# Minibinder replacements at the NsrR interface

A histidine sat at the centre of the site, ringed by aromatic and polar side chains from an 85-residue helical minibinder. It belonged to the target, the HTH-type transcriptional repressor NsrR from Alphaproteobacteria. All structures and binding changes here were computed predictions, not measurements.

Target sequence: MRLTTRTNLAARVLMFCATNPDRTVRTSDIAEYCNSSPNHVAHVVQQLQSKNFIETLRGRSGGLRLARSPKSISIGAVFRLFETGIPFAECFDQTTNTCPLTKSCRLRGFIQRALDAFYHELDMVTLDDLVRGNCGLQELLAMSERLTADCKTGANPDRPLASSA

Starting binder: GILEQLLAHRQQFREILAEAKDPALREDIEFSIEVADDWIRQYREAEAAGTLDEEAREYFRALVGLNEADLAKYRERLREEKANQ

In silico complex, binder last:
């Protein structure tokens, strides 16, 4: 199984917004920090807005922010939004399926259960679970170097991702 | 106009894709084509619904600018790919 680029970017957009709640966030900032195409970011933001994960602030100083608390944003819900309509394999789309084994295939059912389990596990993960106390993530994504109180001391229990490479 | 620019950008993405060999570059361009398709659809829907006021036009002009930025980056990446052959 391979997540699409848009699904991965959606998670990055949400983490960026969650890490910068007190700053004006623009699609150009996200494109820079997440090393992503401006056109991709704008489109992913559009989709997140349409489902009320992100909202746009009005005015010339307007920007993006989370529309919901990080604790109420299910990662599984976000992933389902971006993977909807993309069949895992040919036989999962009955309108285009050409597999000659379809009527006797037991494999499709086992794969479907595995996919359901994958999304079920992610349904229980919140955006807050990804960002809460994650000092390494804050160091990578914070626009102002302002860390939360539990990260200000330089004692970072979650070593930056760069140190693990 | 705006629609003509959006259509032209989609075609330009397709032309770059036809020359690109690197799988990562190809995947990125394919995503940009899907984005371009969706923005063309949104524009046509707004036009048909009569909701294409000046504020909406400014919004779509910004999207045109994003497509132009992507095209510039993809052309540079394609040039780099060809230089490394």
């Amino acid at each position: 199984m391979r997540l699409t680029t848009r699904t991965n970017l959606a998670a990055r957009v949400l983490m960026f917004c969650a890490t910068n709640p007190d700053r004006t966030v623009r699609t150009s900032d996200i494109a820079e920090y997440c090393n992503s195409s401006p056109n991709h970011v704008a489109h992913v933001v559009q989709q997140l807005q349409s489902k009320n994960f992100i909202e746009t602030l009005r005015g010339r100083s307007g920007g993006l922010r989370l529309a919901r608390s990080p604790k109420s944003i299910s990662i599984g819900a976000v992933f389902r939004l971006f993977e909807t309509g993309i069949p895992f394999a040919e036989c999962f789309d009955q309108t285009t399926n050409t597999c000659p084994l379809t009527k006797s295939c037991r494999l499709r059912g086992f794969i479907q259960r595995a996919l359901d389990a994958f999304y079920h596990e992610l349904d229980m993960v919140t955006l807050d679970d990804l960002v809460r106390g994650n000092c390494g993530l804050q160091e990578l994504l914070a626009m102002s170097e302002r860390l939360t109180a539990d990260c200000k001391t330089g004692a970072n229990p979650d070593r930056p991702l760069a140190s693990s490479a | 106009g705006i629609l003509e620019q959006l259509l032209a950008h989609r075609q330009q993405f397709r032309e770059i894709l036809a020359e690109a060999k690197d799988p990562a570059l190809r995947e990125d361009i394919e995503f940009s084509i899907e984005v371009a398709d969706d923005w063309i659809r949104q524009y046509r829907e707004a036009e048909a619904a009569g909701t294409l006021d000046e504020e909406a036009r400014e919004y779509f002009r910004a999207l045109v600018g994003l497509n132009e930025a992507d095209l510039a980056k993809y052309r540079e990446r394609l040039r780099e790919e060809k230089a490394n052959q």

That histidine was the target's His40. The binder's second helix ran across it, reaching from the target's Arg2 and Arg6 to His43 and Gln46, while the third helix added hydrogen bonds around the target's Asn39. Every replacement was made in the binder, each trial building on the current lead, initially the starting design.

Trial 1. Glutamate 34, salt-bridged to the target's Arg6, was changed to histidine, and asparagine 67, hydrogen-bonded to the target's Asn39, to leucine. Engineered into the current lead, the replacements were predicted to loosen binding. Both new side chains merely rested against the old partners, and binder Val35 and Asp70 lost contact with Asn39. Giving up polar bonds for simple packing probably cost affinity.

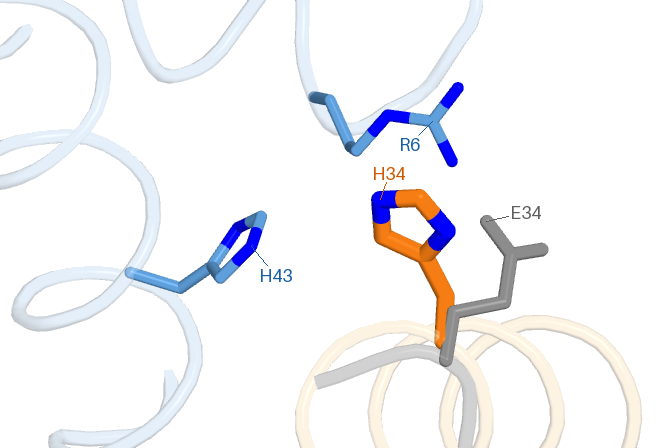
Glutamate 34 to histidine, with the old side chain gray, the new one orange, and target Arg6 and His43 blue. Dashes in these pictures mark polar contacts in a single prediction; some don't hold up in repeat predictions, and the text doesn't count them.

Trial 2. Tyrosine 59 went to aspartate and aspartate 70 to arginine. The tyrosine had hydrogen-bonded to target Gln46, and the aspartate to target Ser37 and the Asn39 backbone. In the prediction, this variant engaged the target far less strongly than the current lead did. It could not be placed reliably. Arginine, long and positive, may have been unable to stand in for a compact hydrogen-bond acceptor.

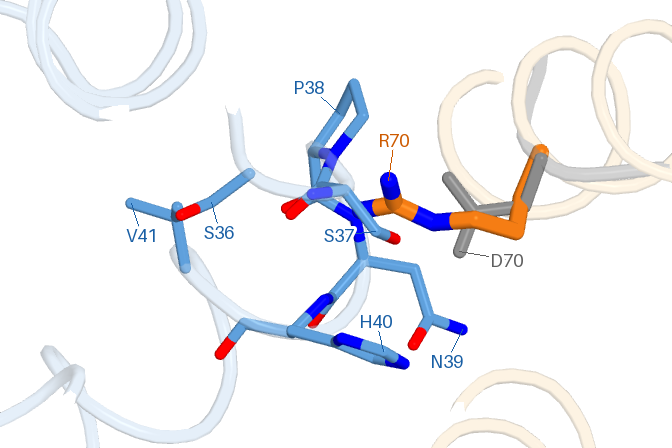
Aspartate 70 to arginine, overlaid on the earlier design's pose, near target Ser37, Pro38 and Asn39.

Trial 3. The replacements were phenylalanine 13 to aspartate and valine 35 to proline. Phe13 had only grazed target Asn39, whereas Val35 lay against both Asn39 and His43. With these in place, the binder was predicted to underperform the current lead by a wide margin. No dependable complex emerged. Proline likely disrupted the second helix, and a charge at position 13 may have unsettled the fold.

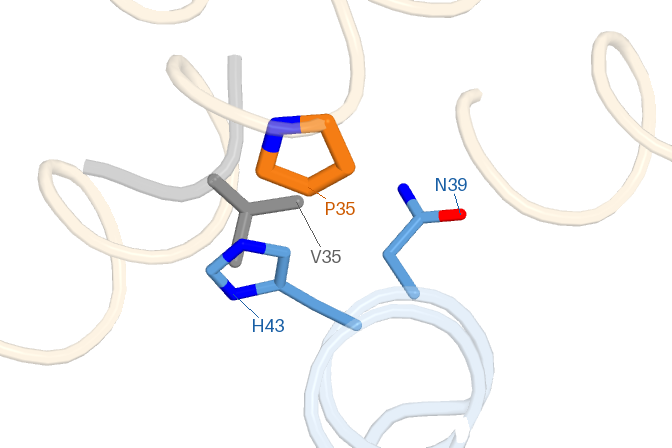
Valine 35 to proline, beside target Asn39 and His43.

Trial 4. Glutamine 12 was changed to glutamate and glutamate 68 to lysine. Neither had touched the target consistently. Under this variant, the modelled interaction was essentially unaffected, and the current lead was kept. The new residues also stayed clear of the target, which probably explained why the altered charges were tolerated.

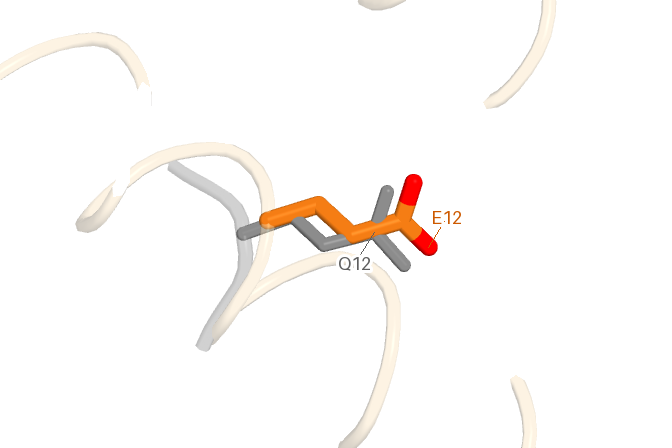
Glutamine 12 to glutamate, with no target residue near enough to draw.

Trial 5. Glutamate 34, the partner of target Arg6, went to lysine, and glutamine 42, which brushed target Gln46, to leucine. The variant's predicted affinity was much lower than that of the current lead. Its position on the target was uncertain. A lysine facing Arg6 would plausibly turn attraction into repulsion, though the leucine's share was not separated.

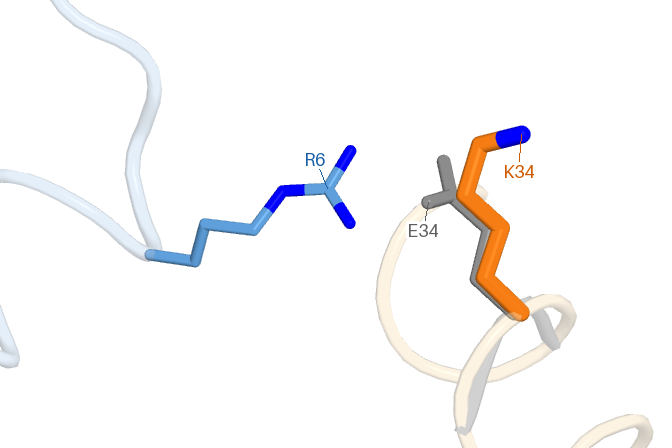
Glutamate 34 to lysine, next to target Arg6.

Trial 6. Serine 32 was changed to alanine and glutamate 34 to aspartate. The serine had hydrogen-bonded to target Asn39 and His40, and the glutamate had paired with target Arg6. Built into the current lead, the pair weakened computed binding. Asp34 kept the salt bridge, but Ala32 hardly reached either former partner. The missing hydroxyl was a likely cause, although the shorter acid could also have contributed.

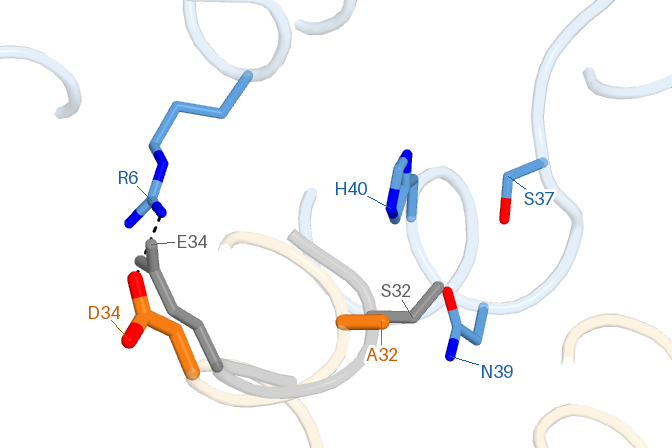
Serine 32 to alanine and glutamate 34 to aspartate, with target Arg6, Asn39 and His40.

Trial 7. Aspartate 28 went to arginine and glutamate 34 to leucine. Asp28 had leaned on target His40 and bonded to it through the backbone, while Glu34 held target Arg6. The variant was expected to engage the target much less strongly than the current lead did. No clear binding arrangement was found. Removing two acids and adding a base probably suited this arginine-bearing surface poorly.

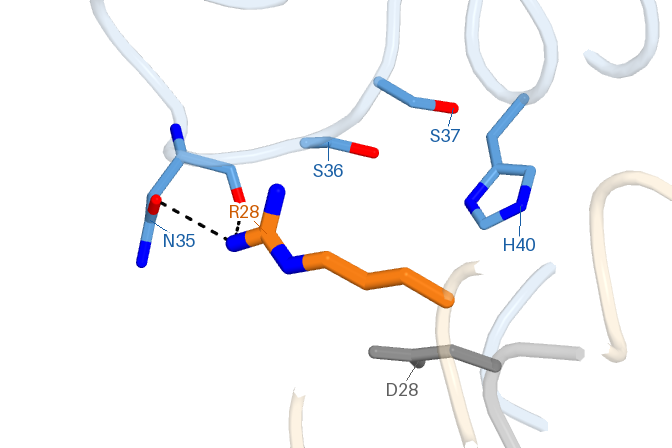
Aspartate 28 to arginine, near target Ser36, Ser37 and His40.

Trial 8. Valine 35, which lay against target Asn39 and His43, was changed to isoleucine, and tyrosine 59, bonded to target Gln46, to arginine. With both in place, the binder outperformed the current lead in the prediction and was carried forward. Ile35 additionally reached target His40, while Arg59 made no lasting contact. Binder Trp39 traded packing against target Asn39 and Ala42 for a hydrogen bond to Asn39 and packing against Gln46. Binder Leu66 met target Pro38, and binder Ser32 lost its bond to Asn39. Either the fuller side chain or the resettled tryptophan might have helped.

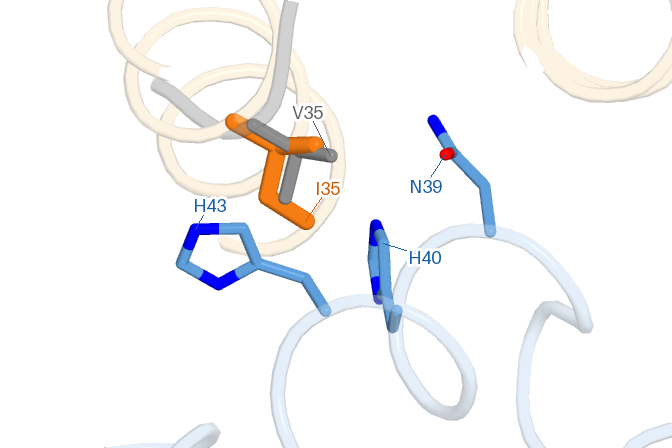
Valine 35 to isoleucine, among target Asn39, His40 and His43.

Trial 9. The replacements were serine 32 to alanine and isoleucine 35 to leucine. Ser32 had bonded to target His40, and Ile35 had touched target Asn39, His40 and His43. Under this variant, the modelled interaction was strongly disfavoured relative to the current lead. The binder found no trustworthy placement. Alanine lacked the hydroxyl, and leucine, branching farther from the backbone, may have fitted less well.

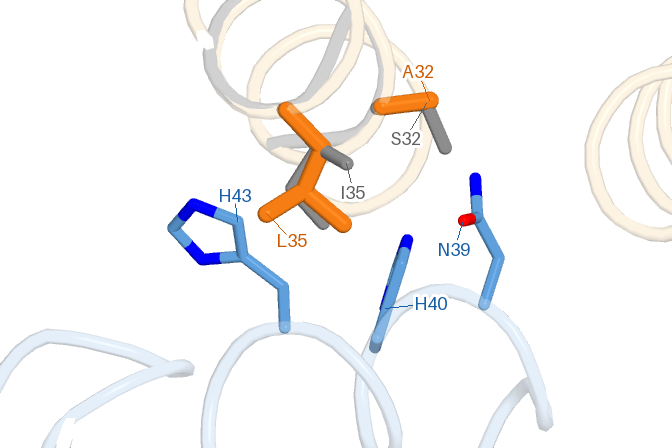
Isoleucine 35 to leucine and serine 32 to alanine, overlaid on the earlier design's pose, with target Asn39, His40 and His43.

Trial 10. Phenylalanine 31 went to leucine and aspartate 70 to asparagine. The ring had nestled among target Thr5, Arg6 and His40, and the acid had bonded to target Ser37 and Asn39. Compared with the current lead, computed affinity appeared far lower. The complex was too uncertain to read contacts from. Losing a flat aromatic face, a charged acceptor, or both could have been responsible.

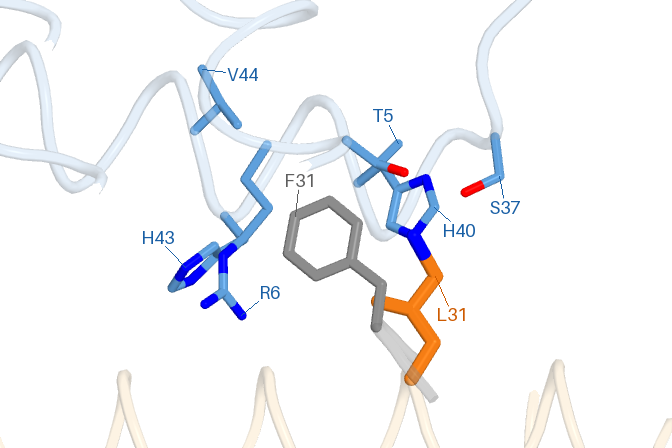
Phenylalanine 31 to leucine, with target residues including Thr5, Arg6 and His40.

Trial 11. Histidine 9, which had no regular target contact, was changed to leucine, and isoleucine 35, against target Asn39, His40 and His43, to valine. Engineered into the current lead, these replacements tightened predicted binding, and both were kept. The new leucine stayed off the target, and Val35 touched only His43. Binder Trp39 regained target Ala42, while binder Asp28 lost its backbone bond to His40. These contacts did not readily explain the gain; leucine may have steadied the binder's own helices.

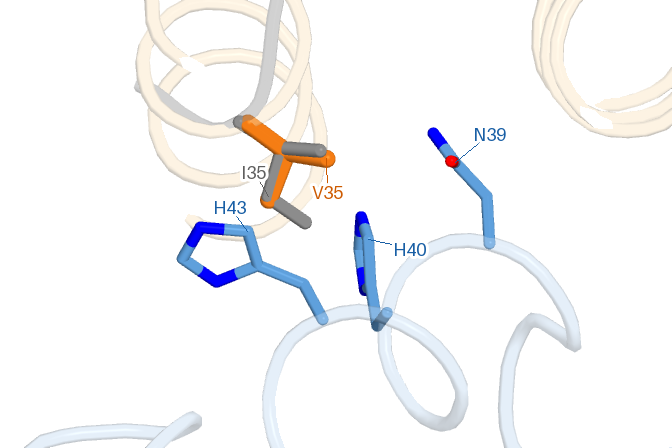
Isoleucine 35 to valine, beside target Asn39, His40 and His43.

Trial 12. Valine 35, resting on target His43, went to leucine, and glutamine 42, by now hydrogen-bonded to target Gln46, to arginine. As modelled, the variant engaged the target far less strongly than the current lead did. Leu35 added contact with target Asn39, but Arg42 scarcely met Gln46, and binder Asp38 lost its bond to His43. Binder Glu27, Asp28 and Phe31 also rearranged around target Thr5. Leucine may have nudged the helix out of position, compounding the loss at Gln46.

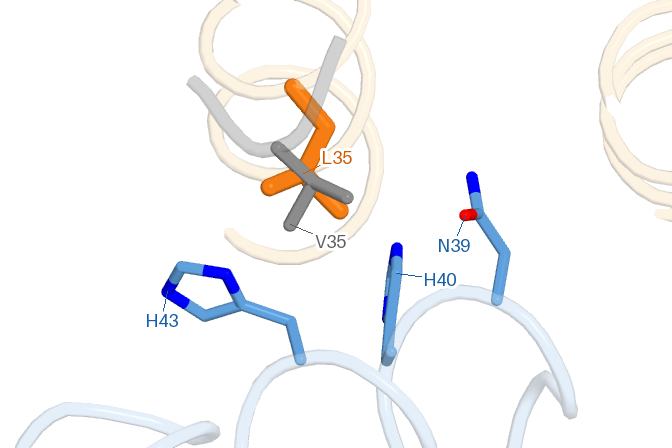
Valine 35 to leucine, near target Asn39, His40 and His43.

Trial 13. Phenylalanine 31 was changed to tyrosine and tryptophan 39 to glutamate. Phe31 had sat against target Thr5, Arg6 and His40; Trp39 had covered target Ala42, His43 and Gln46 and bonded to Asn39. With this pair in place, the binder was predicted to fall far short of the current lead. Tyr31 left Thr5, reached target Val44 and bonded to His43. Glu39 only skimmed Asn39, and binder Leu66 left target Pro38. Losing the broad indole surface probably outweighed anything the tyrosine offered.

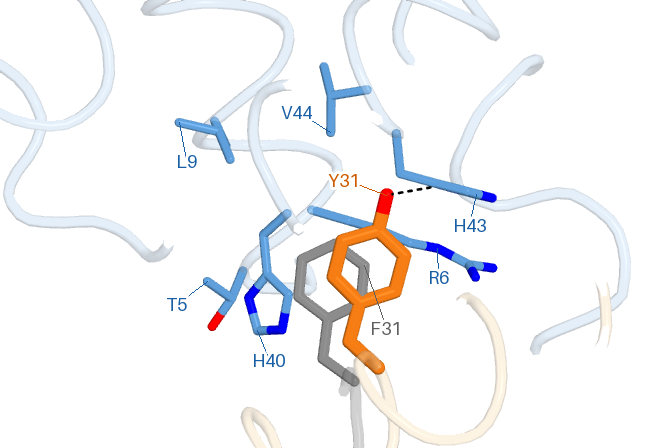
Phenylalanine 31 to tyrosine, with target Thr5, Arg6, His40, His43 and Val44.

Trial 14. Phenylalanine 31, lodged among target Thr5, Arg6 and His40, went to valine, and valine 35, on target His43, to glutamine. Under this variant, interaction was predicted to be heavily disfavoured compared with the current lead. No reliable bound structure resulted. Valine was probably too small to replace the ring, and glutamine may have been too long and polar for its spot.

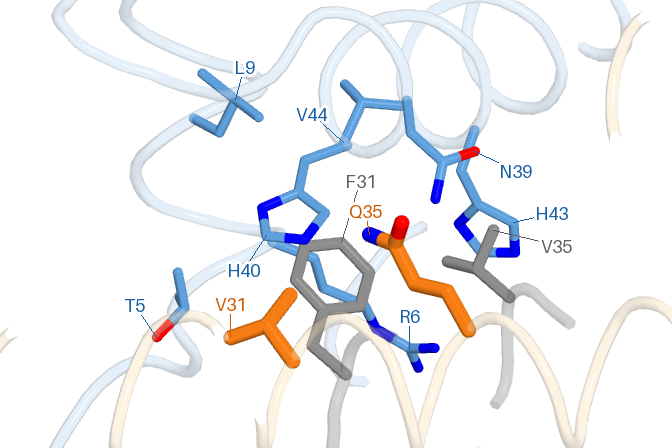
Phenylalanine 31 to valine and valine 35 to glutamine, with target Thr5, Arg6, His40 and His43.

Trial 15. The replacements were proline 23 to glutamate and tryptophan 39 to leucine. Pro23 had no stable target contact, while Trp39 spanned target Asn39, Ala42, His43 and Gln46. The variant's expected affinity was lower than that of the current lead. Neither new residue held on to the target, although binder Phe31 picked up His43. Leucine seemingly lacked the reach of tryptophan, as well as its hydrogen-bond donor.

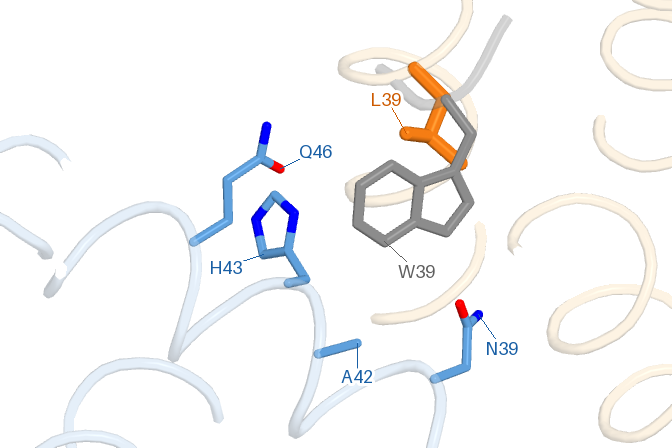
Tryptophan 39 to leucine, near target Asn39, Ala42, His43 and Gln46.

Trial 16. Aspartate 28, now only lightly touching target Thr5 and His40, was changed to glutamate, and aspartate 70, bonded to target Ser37 and Asn39, to asparagine. Introduced into the current lead, they loosened predicted binding greatly. Glu28 just grazed His40, and Asn70 kept the bond to Ser37 but not to Asn39. A carboxylate may have been needed to hold both, although this small contact change did not fully explain so large a drop.

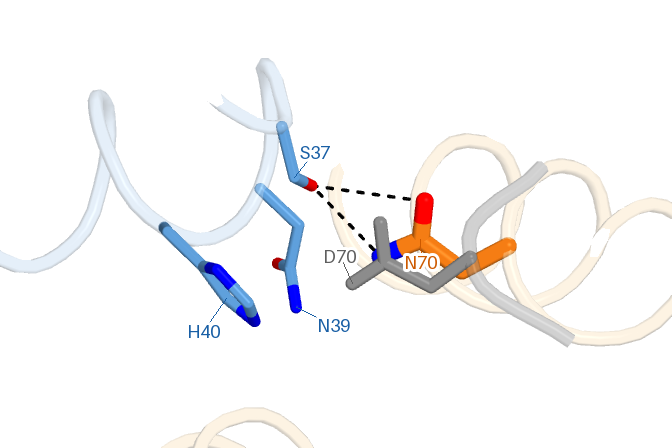
Aspartate 70 to asparagine, beside target Ser37, Asn39 and His40.

The best design overall came from trial 11: GILEQLLALRQQFREILAEAKDPALREDIEFSIEVADDWIRQYREAEAAGTLDEEARERFRALVGLNEADLAKYRERLREEKANQ

Its predicted binding was far better than that of the starting binder, and its interface was modelled with confidence. Because position 35 had returned to valine, the only net replacements were histidine 9 to leucine and tyrosine 59 to arginine. Neither new residue steadily touched the target, so their joint benefit was presumably indirect, and neither was tested alone.

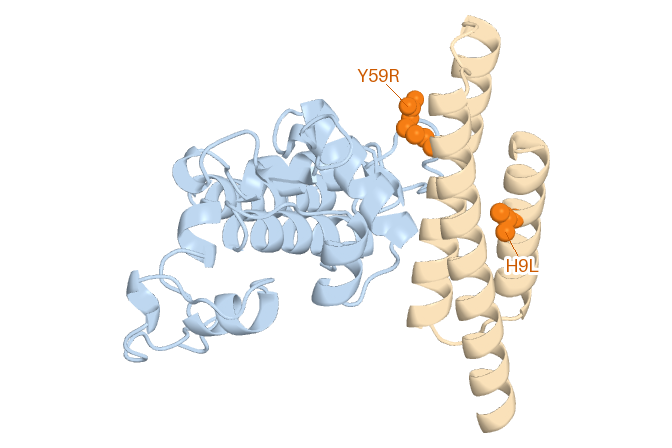
The final complex, with the target pale blue, the binder pale orange, and the histidine 9 to leucine and tyrosine 59 to arginine replacements as orange spheres.

The predictions favoured a second helix with two aromatic anchors: Phe31 against target Thr5, Arg6 and His40, and Trp39 across target Ala42, His43 and Gln46. Between them, position 35 did best with a compact, beta-branched valine or isoleucine. Acids surrounded this core, with binder Glu27 and Glu34 pairing with target Arg2 and Arg6, binder Asp38 bonding to target His43, and binder Asp70 to target Ser37 and Asn39. Neutral polar groups completed the site: binder Ser32 and Tyr74 at target His40, binder Asn67 at target Asn39, and binder Gln42 at target Gln46.

Since replacements came in pairs, the lessons for single positions remained inferences. The predictions disfavoured variants that shrank either aromatic anchor, removed the Ser32 hydroxyl, replaced Glu34 or Asp70, or put leucine, glutamine or proline at position 35. They favoured keeping that face intact and varying the positions outside it.